# Designing a minibinder against the C-terminal face of an HD-CE domain

## The target and its site

The target is an HD-CE domain-containing protein from Bacteroidota; the sequence shown may be one domain of it. HD domains are best known from metal-dependent phosphohydrolases.

Target sequence: MTLLGQEGFTSNNRIGMNKTEIFNIVHQRLENDLPHYLTYHDAEHTKTVIEKSVFLAEKEGLSASEIVLIKIAALYHDAGFMLGRKEHEEKSCKLATKELPKYGFSEEQIEIICGMINATRIPQKTHNIYEDIVADADLFYLGTDTYDYYSNKLFLELRHFQPKITEKDWLRIQLDFLQSHSFHTTYGIEVLSPVKKKHLDKLMKMWAKLL

The binder is a 63-residue minibinder.

Starting binder sequence: MISIEKIIEMFGPSASPSVKEVVKDYFSGNINPSFYEKLEKLSGEEREEFVEVIDKYYEKNEQ

Computed backbone of the complex, before any changes:
Amino acid sequence: MTLLGQEGFTSNNRIGMNKTEIFNIVHQRLENDLPHYLTYHDAEHTKTVIEKSVFLAEKEGLSASEIVLIKIAALYHDAGFMLGRKEHEEKSCKLATKELPKYGFSEEQIEIICGMINATRIPQKTHNIYEDIVADADLFYLGTDTYDYYSNKLFLELRHFQPKITEKDWLRIQLDFLQSHSFHTTYGIEVLSPVKKKHLDKLMKMWAKLL
Amino acid sequence: MISIEKIIEMFGPSASPSVKEVVKDYFSGNINPSFYEKLEKLSGEEREEFVEVIDKYYEKNEQ
């Protein structure tokens, strides 16, 4: 049974075309197959997480080969939403495990990729720098001036599933989430956390005024 | 970073103990269910004082 690596791996499938092709294919699947009521967990979110993962990986001085694994994890991390909302990280890992061998990824590489996918599960638990990077990339907006934009997309998505949720309910959910969250990477801790604190303070003032 | 003691001093001696306790909890990072219960029990005027402390904290730290 040592033939799997030999049979499932050819130089043509590994050369640039496979890696470029997988991003286009999966992106198009996300655009076509994600339910439209996922206003936050959409194809644009995945694209953003890929971009922020690369940014953080470069800040950490990771190699090109490591960055490939990180990009693939970011690409797949929400793919499970195409199969259903419940346990989407587990579904994302199942998709990655099924699909990635044809692109020349080993079982060991897929295990590393799935570790990163699982690290995006809330509450985030990370065990290495790769997981730190993807976890921070997934929640990068918490530490930026785009907070309100993405927070509103998530509110609209949540209201699809919970139509009775009020703006006051949403405010408390945000406060609880921001309080429970911590960034993992050096950039996240040093650059993103101070901005997240400003958002927390703004939301807390709004909460105090609504009581 | 302004210390909790300095933040409390910004209220002066007339600020209610309830507001000072909530301010201390907030800037100490003790934002838990007990914190929210105390905040909800504040009067509207006391909650305005809490908001004012946050605003003044930003003014001091942005200089």

The structures here are models, and every effect on binding is a prediction computed from those models, not a measurement. Whether any of these designs binds in reality is unknown.

The site lies near the target's C-terminus, mostly on helical residues from Arg172 to Gln179 and from Lys197 to Lys209, with Leu211 in a loop beside them. It mixes greasy and charged surface: Leu175, Leu200, Met204, Trp207 and Ala208 offer hydrophobic contact, while Arg172, Lys197, Lys198, Lys205 and Lys209 carry positive charge and Asp176 and Asp201 negative charge.

In the starting model, the binder's helix 3 places Phe35, Tyr36 and Leu39 against the hydrophobic part. Helix 4 adds Arg47, Phe50, Val51, Ile54, Asp55 and Tyr58, and Tyr26 and Ile31 contribute from helix 2 and the loop after it.

## Helix 3 and the flank of helix 4

The L39W + I54R mutant changes two hydrophobic residues. Binder Leu39, on helix 3, packs on target Leu211; binder Ile54, on helix 4, lies against Asp201 and Lys205. Predicted binding is sharply reduced, and the working design stays as it was. The model no longer settles on a reliable placement, so no new contacts can be read. One possible factor is charge, since Arg54 would bring a second positive group close to Lys205, but the two edits are not separated.

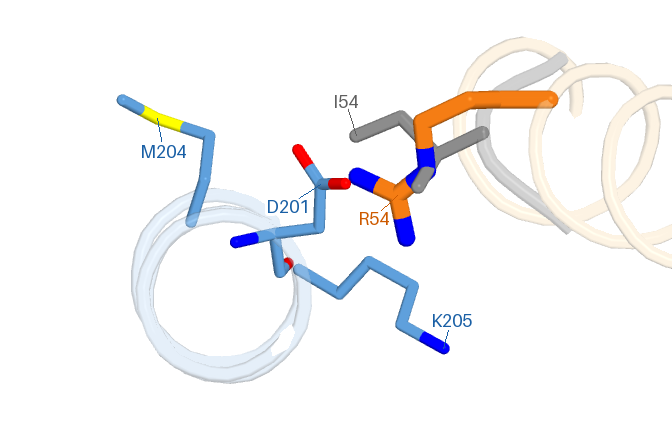
Close-up of I54R laid onto the earlier design's pose, with the old side chain in gray, the new one in orange and the target's Asp201, Met204 and Lys205 in blue. Dashes in these pictures mark polar contacts in a single prediction; the text follows the consensus of the predictions, so the two can differ.

The next mutant is M1S + Y36F + V51I. Met1 sits in a loop without a lasting target contact. Tyr36, on helix 3, packs against Arg172, Leu175, Met204 and Trp207, and Val51, on helix 4, touches Lys205 and Lys209. Predicted binding is improved, and this mutant becomes the working design. Phe36 keeps all four of Tyr36's contacts, Ile51 adds Ala208 to those of Val51, and Ser1 still touches nothing steadily. The larger Ile side chain plausibly helps by covering more surface, though the gain belongs to the three edits together.

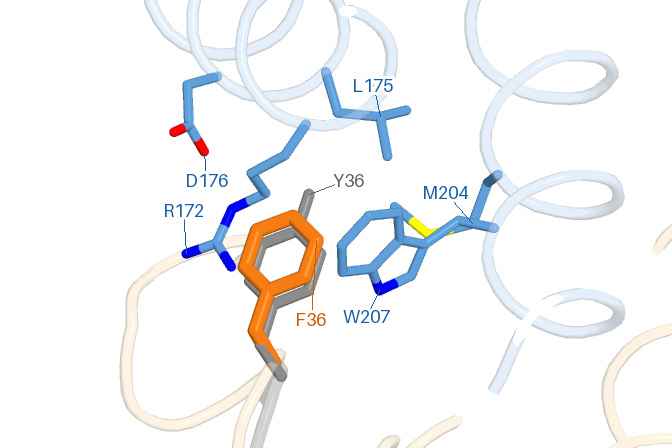
Close-up of Y36F with the target's Arg172, Leu175, Asp176, Met204 and Trp207.

E45A + E62D tests two helix 4 positions that have no steady contact with the target. Predicted affinity is essentially unchanged, and the working design is kept. Ala45 and Asp62 also make no steady contact, which fits positions that sit outside the interface.

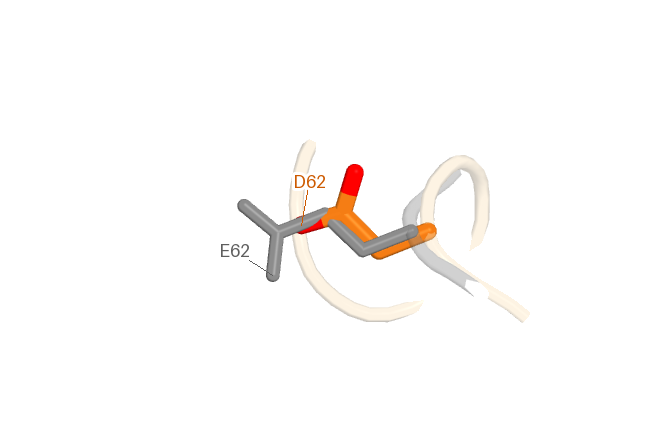
Close-up of E62D, with no target residue close enough to be drawn.

## From helix 2 to the arginine of helix 4

Y26K + I31Q + Y57E brings in polar and charged groups. Tyr26, on helix 2, hydrogen-bonds to Asp201 and packs on Met204; Ile31, in the loop, rests on Gln179; Tyr57, on helix 4, only grazes Lys197. On paper, Lys26 could pair with Asp201 and Glu57 with Lys197. The mutant is nevertheless predicted to destabilize the complex severely, so it is not carried forward. Its binding pose is too uncertain to show whether either charge pair forms. Losing the aromatic ring at 26 and the hydrophobic side chain at 31 may both cost packing.

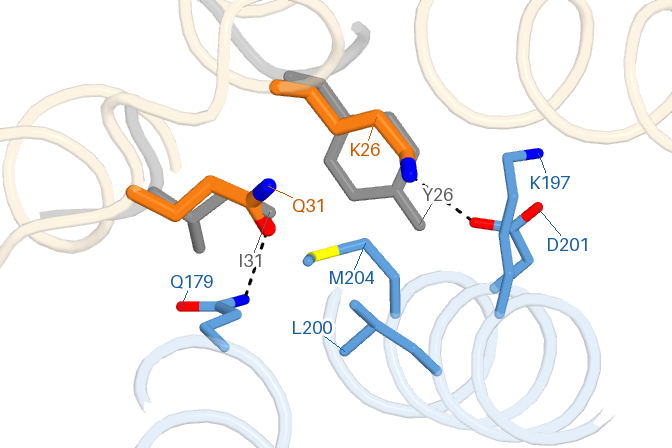
Close-up of Y26K and I31Q with the target's Gln179, Lys197, Leu200, Asp201 and Met204.

P33D + I51E also adds negative charge near positive target residues. Pro33, at helix 3, makes only slight contact with Arg172, while Ile51 packs on Lys205, Ala208 and Lys209. Predicted affinity falls steeply, and the working design does not change. Yet the modelled contacts look favorable: Asp33 forms a salt bridge with Arg172, and Glu51 keeps its predecessor's packing while gaining a salt bridge with Lys209. The contacts therefore do not explain the loss.

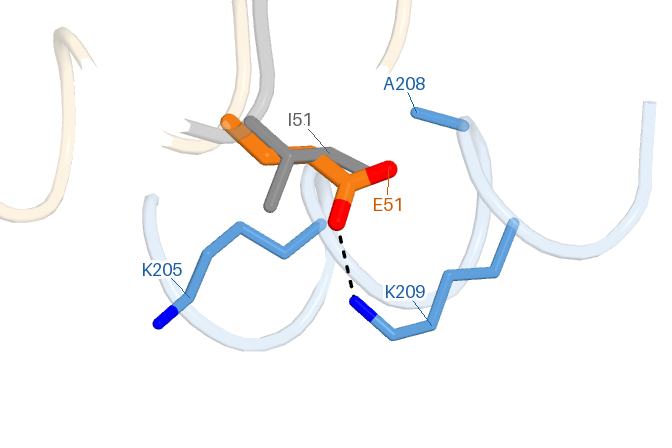
Close-up of I51E with the target's Lys205, Ala208 and Lys209.

F36S + R47K alters two residues with many contacts. Phe36 packs on Arg172, Leu175, Met204 and Trp207. Arg47, on helix 4, hydrogen-bonds to the backbone of Ala208 and Leu211 and packs on both residues. Predicted binding is much weaker, and the working design stands. No dependable arrangement of the partners emerges. Serine is small and polar, so it probably cannot replace the ring's hydrophobic contact; how much the Lys47 edit contributes cannot be told.

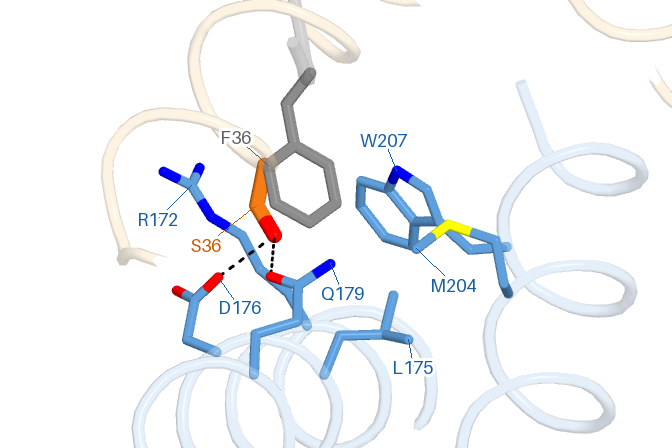
Close-up of F36S with the target's Arg172, Leu175, Asp176, Gln179, Met204 and Trp207.

## The loop, helix 2 and the edge of helix 3

I31M + I51G + Y58I combines a longer side chain in the loop with two edits on helix 4. Ile31 touches Gln179, Ile51 packs on Lys205, Ala208 and Lys209, and Tyr58, in the working design, packs on Lys198. Predicted affinity is lower, and the mutant is set aside. Met31 reaches more of the target, touching Leu175, Gln179, Leu200 and Met204, and Ile58 packs on Asp201. Gly51, however, has no steady contact, and Arg47 loses both its hydrogen bond to the backbone of Ala208 and its packing there. Tyr26 now hydrogen-bonds to the backbone of Asp201, and Asp55 packs on Lys205. The missing side chain at 51 is a likely contributor to the loss.

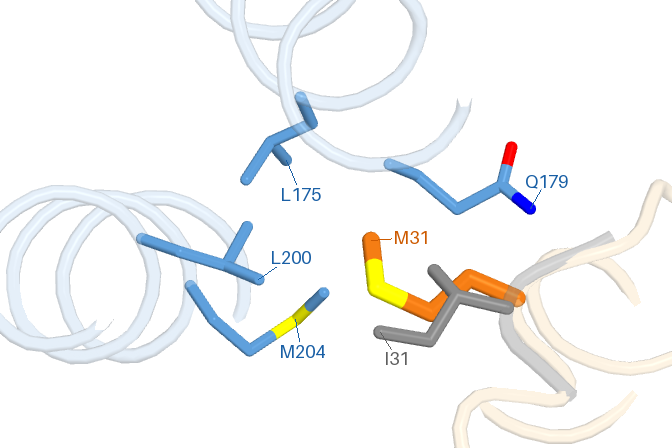
Close-up of I31M with the target's Leu175, Gln179, Leu200 and Met204.

Y26F + I31L + L39V consists of conservative edits. Tyr26 bonds to Asp201 and packs on Met204, Ile31 sits on Gln179, and Leu39 covers Leu211. The combination is predicted to destabilize the complex, so the working design remains. Phe26 packs on Leu200, Asp201 and Met204 but has no hydroxyl with which to keep the hydrogen bond. Leu31 adds Leu200 to its contact with Gln179, while Val39 touches Trp207 instead of Leu211. Elsewhere, Glu40 gains packing on Trp207, Arg47 loses its bond and packing at Ala208, and Ile54 loses Asp201. The lost hydrogen bond at 26 may matter, but it is not isolated from the other changes.

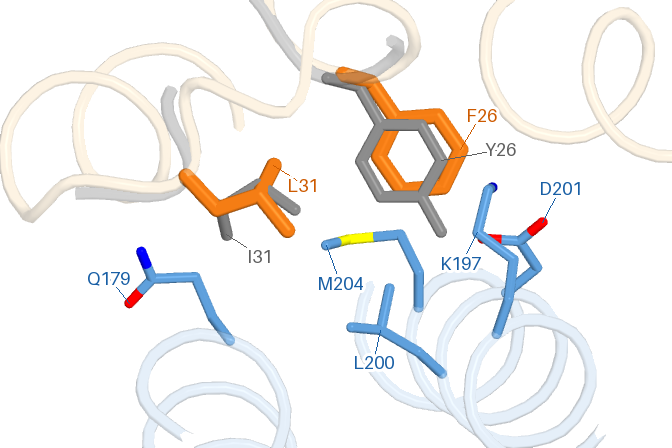
Close-up of Y26F and I31L with the target's Gln179, Lys197, Leu200, Asp201 and Met204.

F36I + L39Y moves the aromatic ring from one helix 3 position to another. Phe36 packs on Arg172, Leu175, Met204 and Trp207; Leu39 packs on Leu211. Predicted binding drops markedly, leaving the working design in place. The interface is not modelled with enough certainty to list new contacts. Ile36 remains hydrophobic but lacks an aromatic ring, which may be part of the problem.

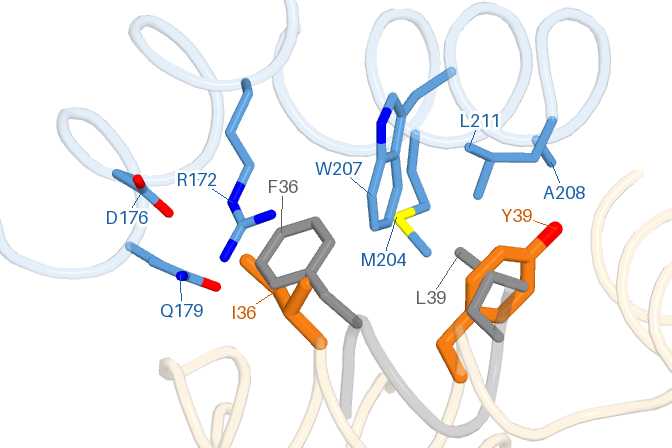
Close-up of F36I and L39Y with the target's Arg172, Asp176, Gln179, Met204, Trp207, Ala208 and Leu211.

## The far end of helix 4 and its neighbors

S43T + Y58Q pairs a loop edit with one near the end of helix 4. Ser43 has no steady target contact, and Tyr58 packs on Lys198. The mutant is predicted to stabilize the complex, and it replaces the working design. Thr43 still makes no steady contact, whereas Gln58 exchanges the packing on Lys198 for a hydrogen bond to Lys205. A polar side chain plausibly suits this lysine-rich edge, although the two edits were made together.

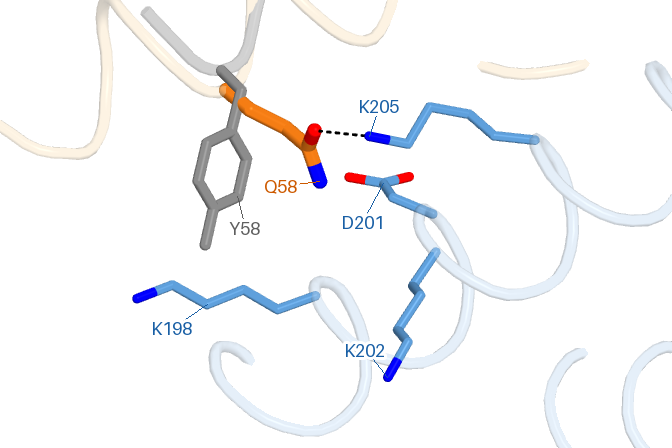
Close-up of Y58Q with the target's Lys198, Asp201, Lys202 and Lys205.

E40Y + R47E + F50L spans helices 3 and 4. Glu40 brushes Leu211, Arg47 holds the backbone of Ala208 and Leu211 while packing on both residues, and Phe50 packs on Met204. Predicted affinity decreases greatly, and the working design is retained. No trustworthy contacts can be assigned to the new residues. Glu47 reverses the charge of a side chain that had made two hydrogen bonds, a plausible source of trouble, but E40Y and F50L may also contribute.

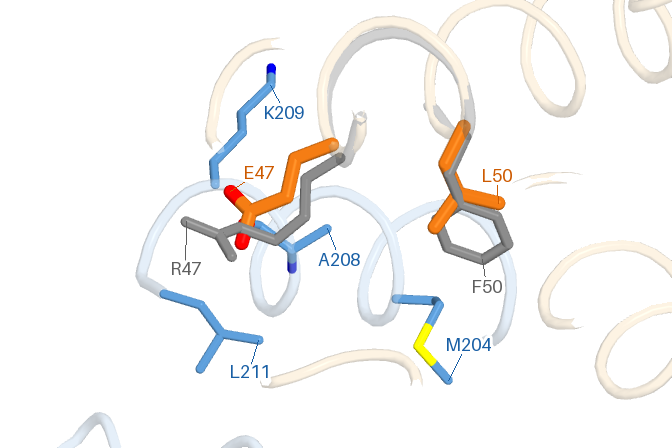
Close-up of R47E and F50L laid onto the earlier design's pose with the target's Met204, Ala208, Lys209 and Leu211.

F35S + Q58G removes most of two side chains. Phe35, on helix 3, packs on Met204, and Gln58 hydrogen-bonds to Lys205. The complex is predicted to be far less stable, and neither edit is kept. The model gives no clear view of the altered interface. Ser35 offers little hydrophobic surface to Met204, and Gly58 has no side chain to bond with Lys205; either loss could contribute.

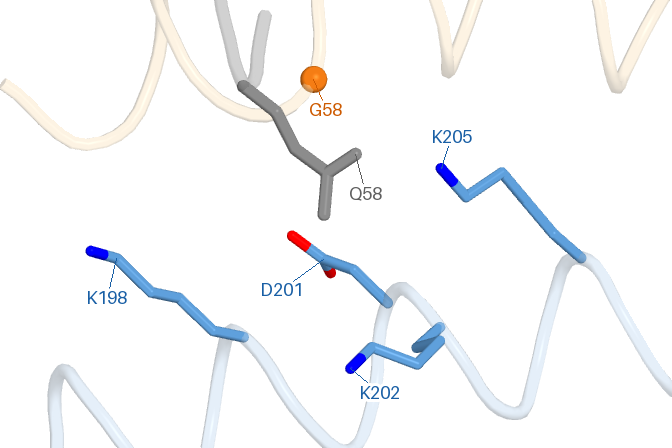
Close-up of Q58G with the target's Lys198, Asp201, Lys202 and Lys205.

## The aromatic cluster of helix 3

I31N + F36T + L39Y returns to three hydrophobic positions: Ile31 on Gln179, Phe36 on Arg172, Leu175, Met204 and Trp207, and Leu39 on Leu211. Predicted binding is heavily reduced, and the working design carries on unaltered. Where the new side chains would settle is unclear. Asn31 and Thr36 are both more polar than the residues they replace, which probably weakens hydrophobic packing.

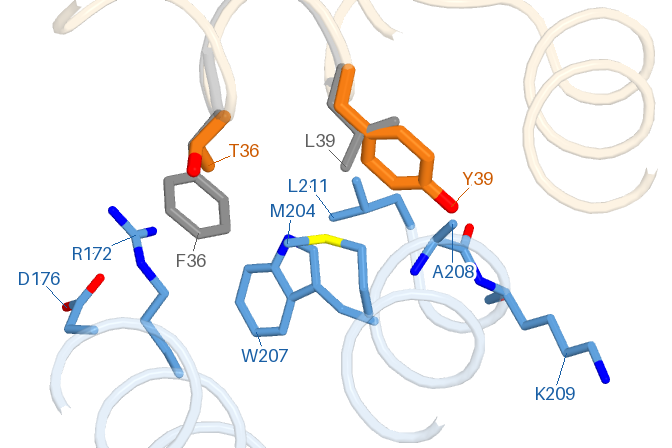
Close-up of F36T and L39Y laid onto the earlier design's pose with the target's Arg172, Asp176, Met204, Trp207, Ala208, Lys209 and Leu211.

F35Y + F36L + F50Y makes milder substitutions. Phe35 and Phe50 both pack on Met204, while Phe36 covers Arg172, Leu175, Met204 and Trp207. Predicted affinity is nonetheless far lower, and the working design is unchanged. With the pose unresolved, contacts cannot explain the result. The hydroxyls added at 35 and 50 may fit poorly against Met204, and Leu36 lacks the ring.

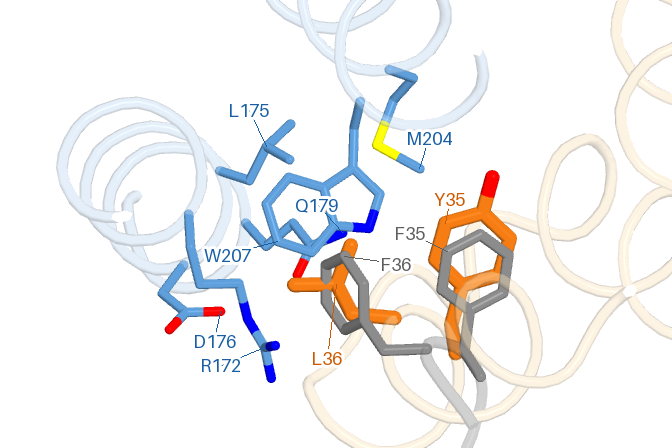
Close-up of F36L and F35Y with the target's Arg172, Leu175, Asp176, Gln179, Met204 and Trp207.

Y26H + F36I + L39V touches helices 2 and 3. Tyr26 bonds to Asp201 and packs on Met204, Phe36 spans Arg172, Leu175, Met204 and Trp207, and Leu39 packs on Leu211. The mutant is predicted to destabilize the complex strongly, and the working design is kept. Its contacts cannot be read with confidence. Smaller side chains at 36 and 39 would probably cover less of the target, but the share of each edit is unknown.

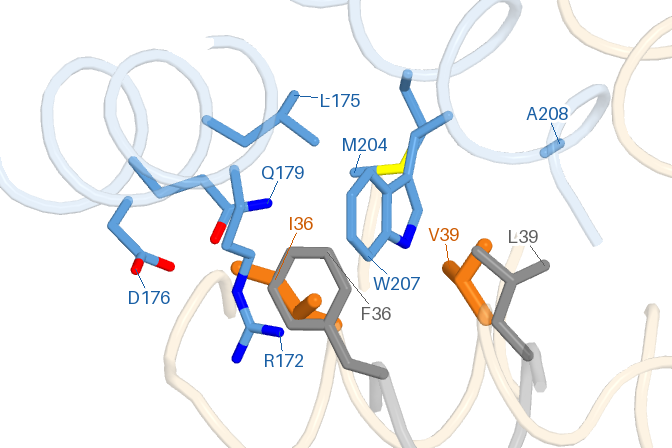
Close-up of F36I and L39V with the target's Arg172, Leu175, Asp176, Gln179, Met204, Trp207 and Ala208.

## The best design and what this target wants

The best design overall is the S43T + Y58Q mutant. It differs from the start by M1S, Y36F, S43T, V51I and Y58Q, and its predicted binding is better than the starting design's.

Best binder sequence: SISIEKIIEMFGPSASPSVKEVVKDYFSGNINPSFFEKLEKLTGEEREEFIEVIDKYQEKNEQ

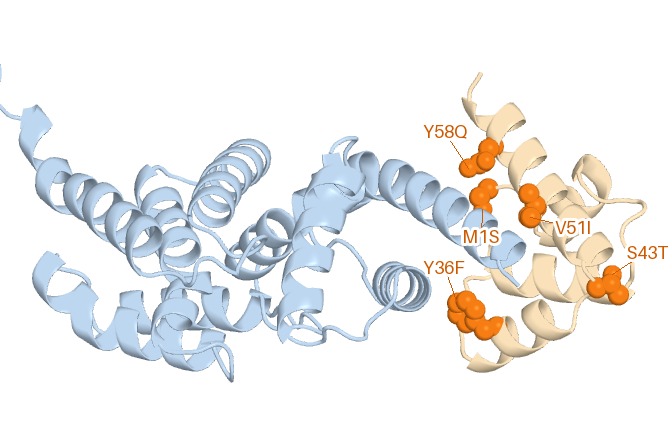
The whole complex, with the target in pale blue, the binder in pale orange and the side chains that differ from the start as orange spheres.

The predictions favor a hydrophobic center with selective polar contacts around it. At binder position 36, they favor an aromatic side chain over Arg172, Leu175, Met204 and Trp207. Phe appears in an improved mutant, while Ser, Thr, Ile and Leu all appear in much weaker ones, always alongside other edits. Phe35 and Phe50 are best kept against Met204, and Leu39 against Leu211: no mutant that changes them improves, though none tests them alone.

On helix 4, position 51 appears to want a branched hydrophobic residue, with Ile a reasonable choice over Val. Glu and Gly both occur in weaker mutants, and Glu does so despite a modelled salt bridge. Ile54 is also worth keeping, on thinner evidence. Arg47 deserves protection for its bonds to the backbone of Ala208 and Leu211; neither Lys nor Glu appears in a successful combination. Position 58 seems to suit a polar side chain that can reach Lys205, as Gln does. Asp55, which forms a salt bridge with Lys205, is never changed, so its importance remains untested.

Tyr26 combines a hydrogen bond to Asp201 with packing on Met204, and Lys, Phe and His do not improve on it in their combinations. At 31, the predictions give no reason to replace Ile: Met and Leu gain contacts, yet their mutants are still weaker overall.

The main things to avoid are polar replacements in the hydrophobic center, loss of side chains at contacting positions, and the assumption that an added salt bridge must help. Positions 45 and 62, away from the interface, tolerate small changes but offer little predicted gain.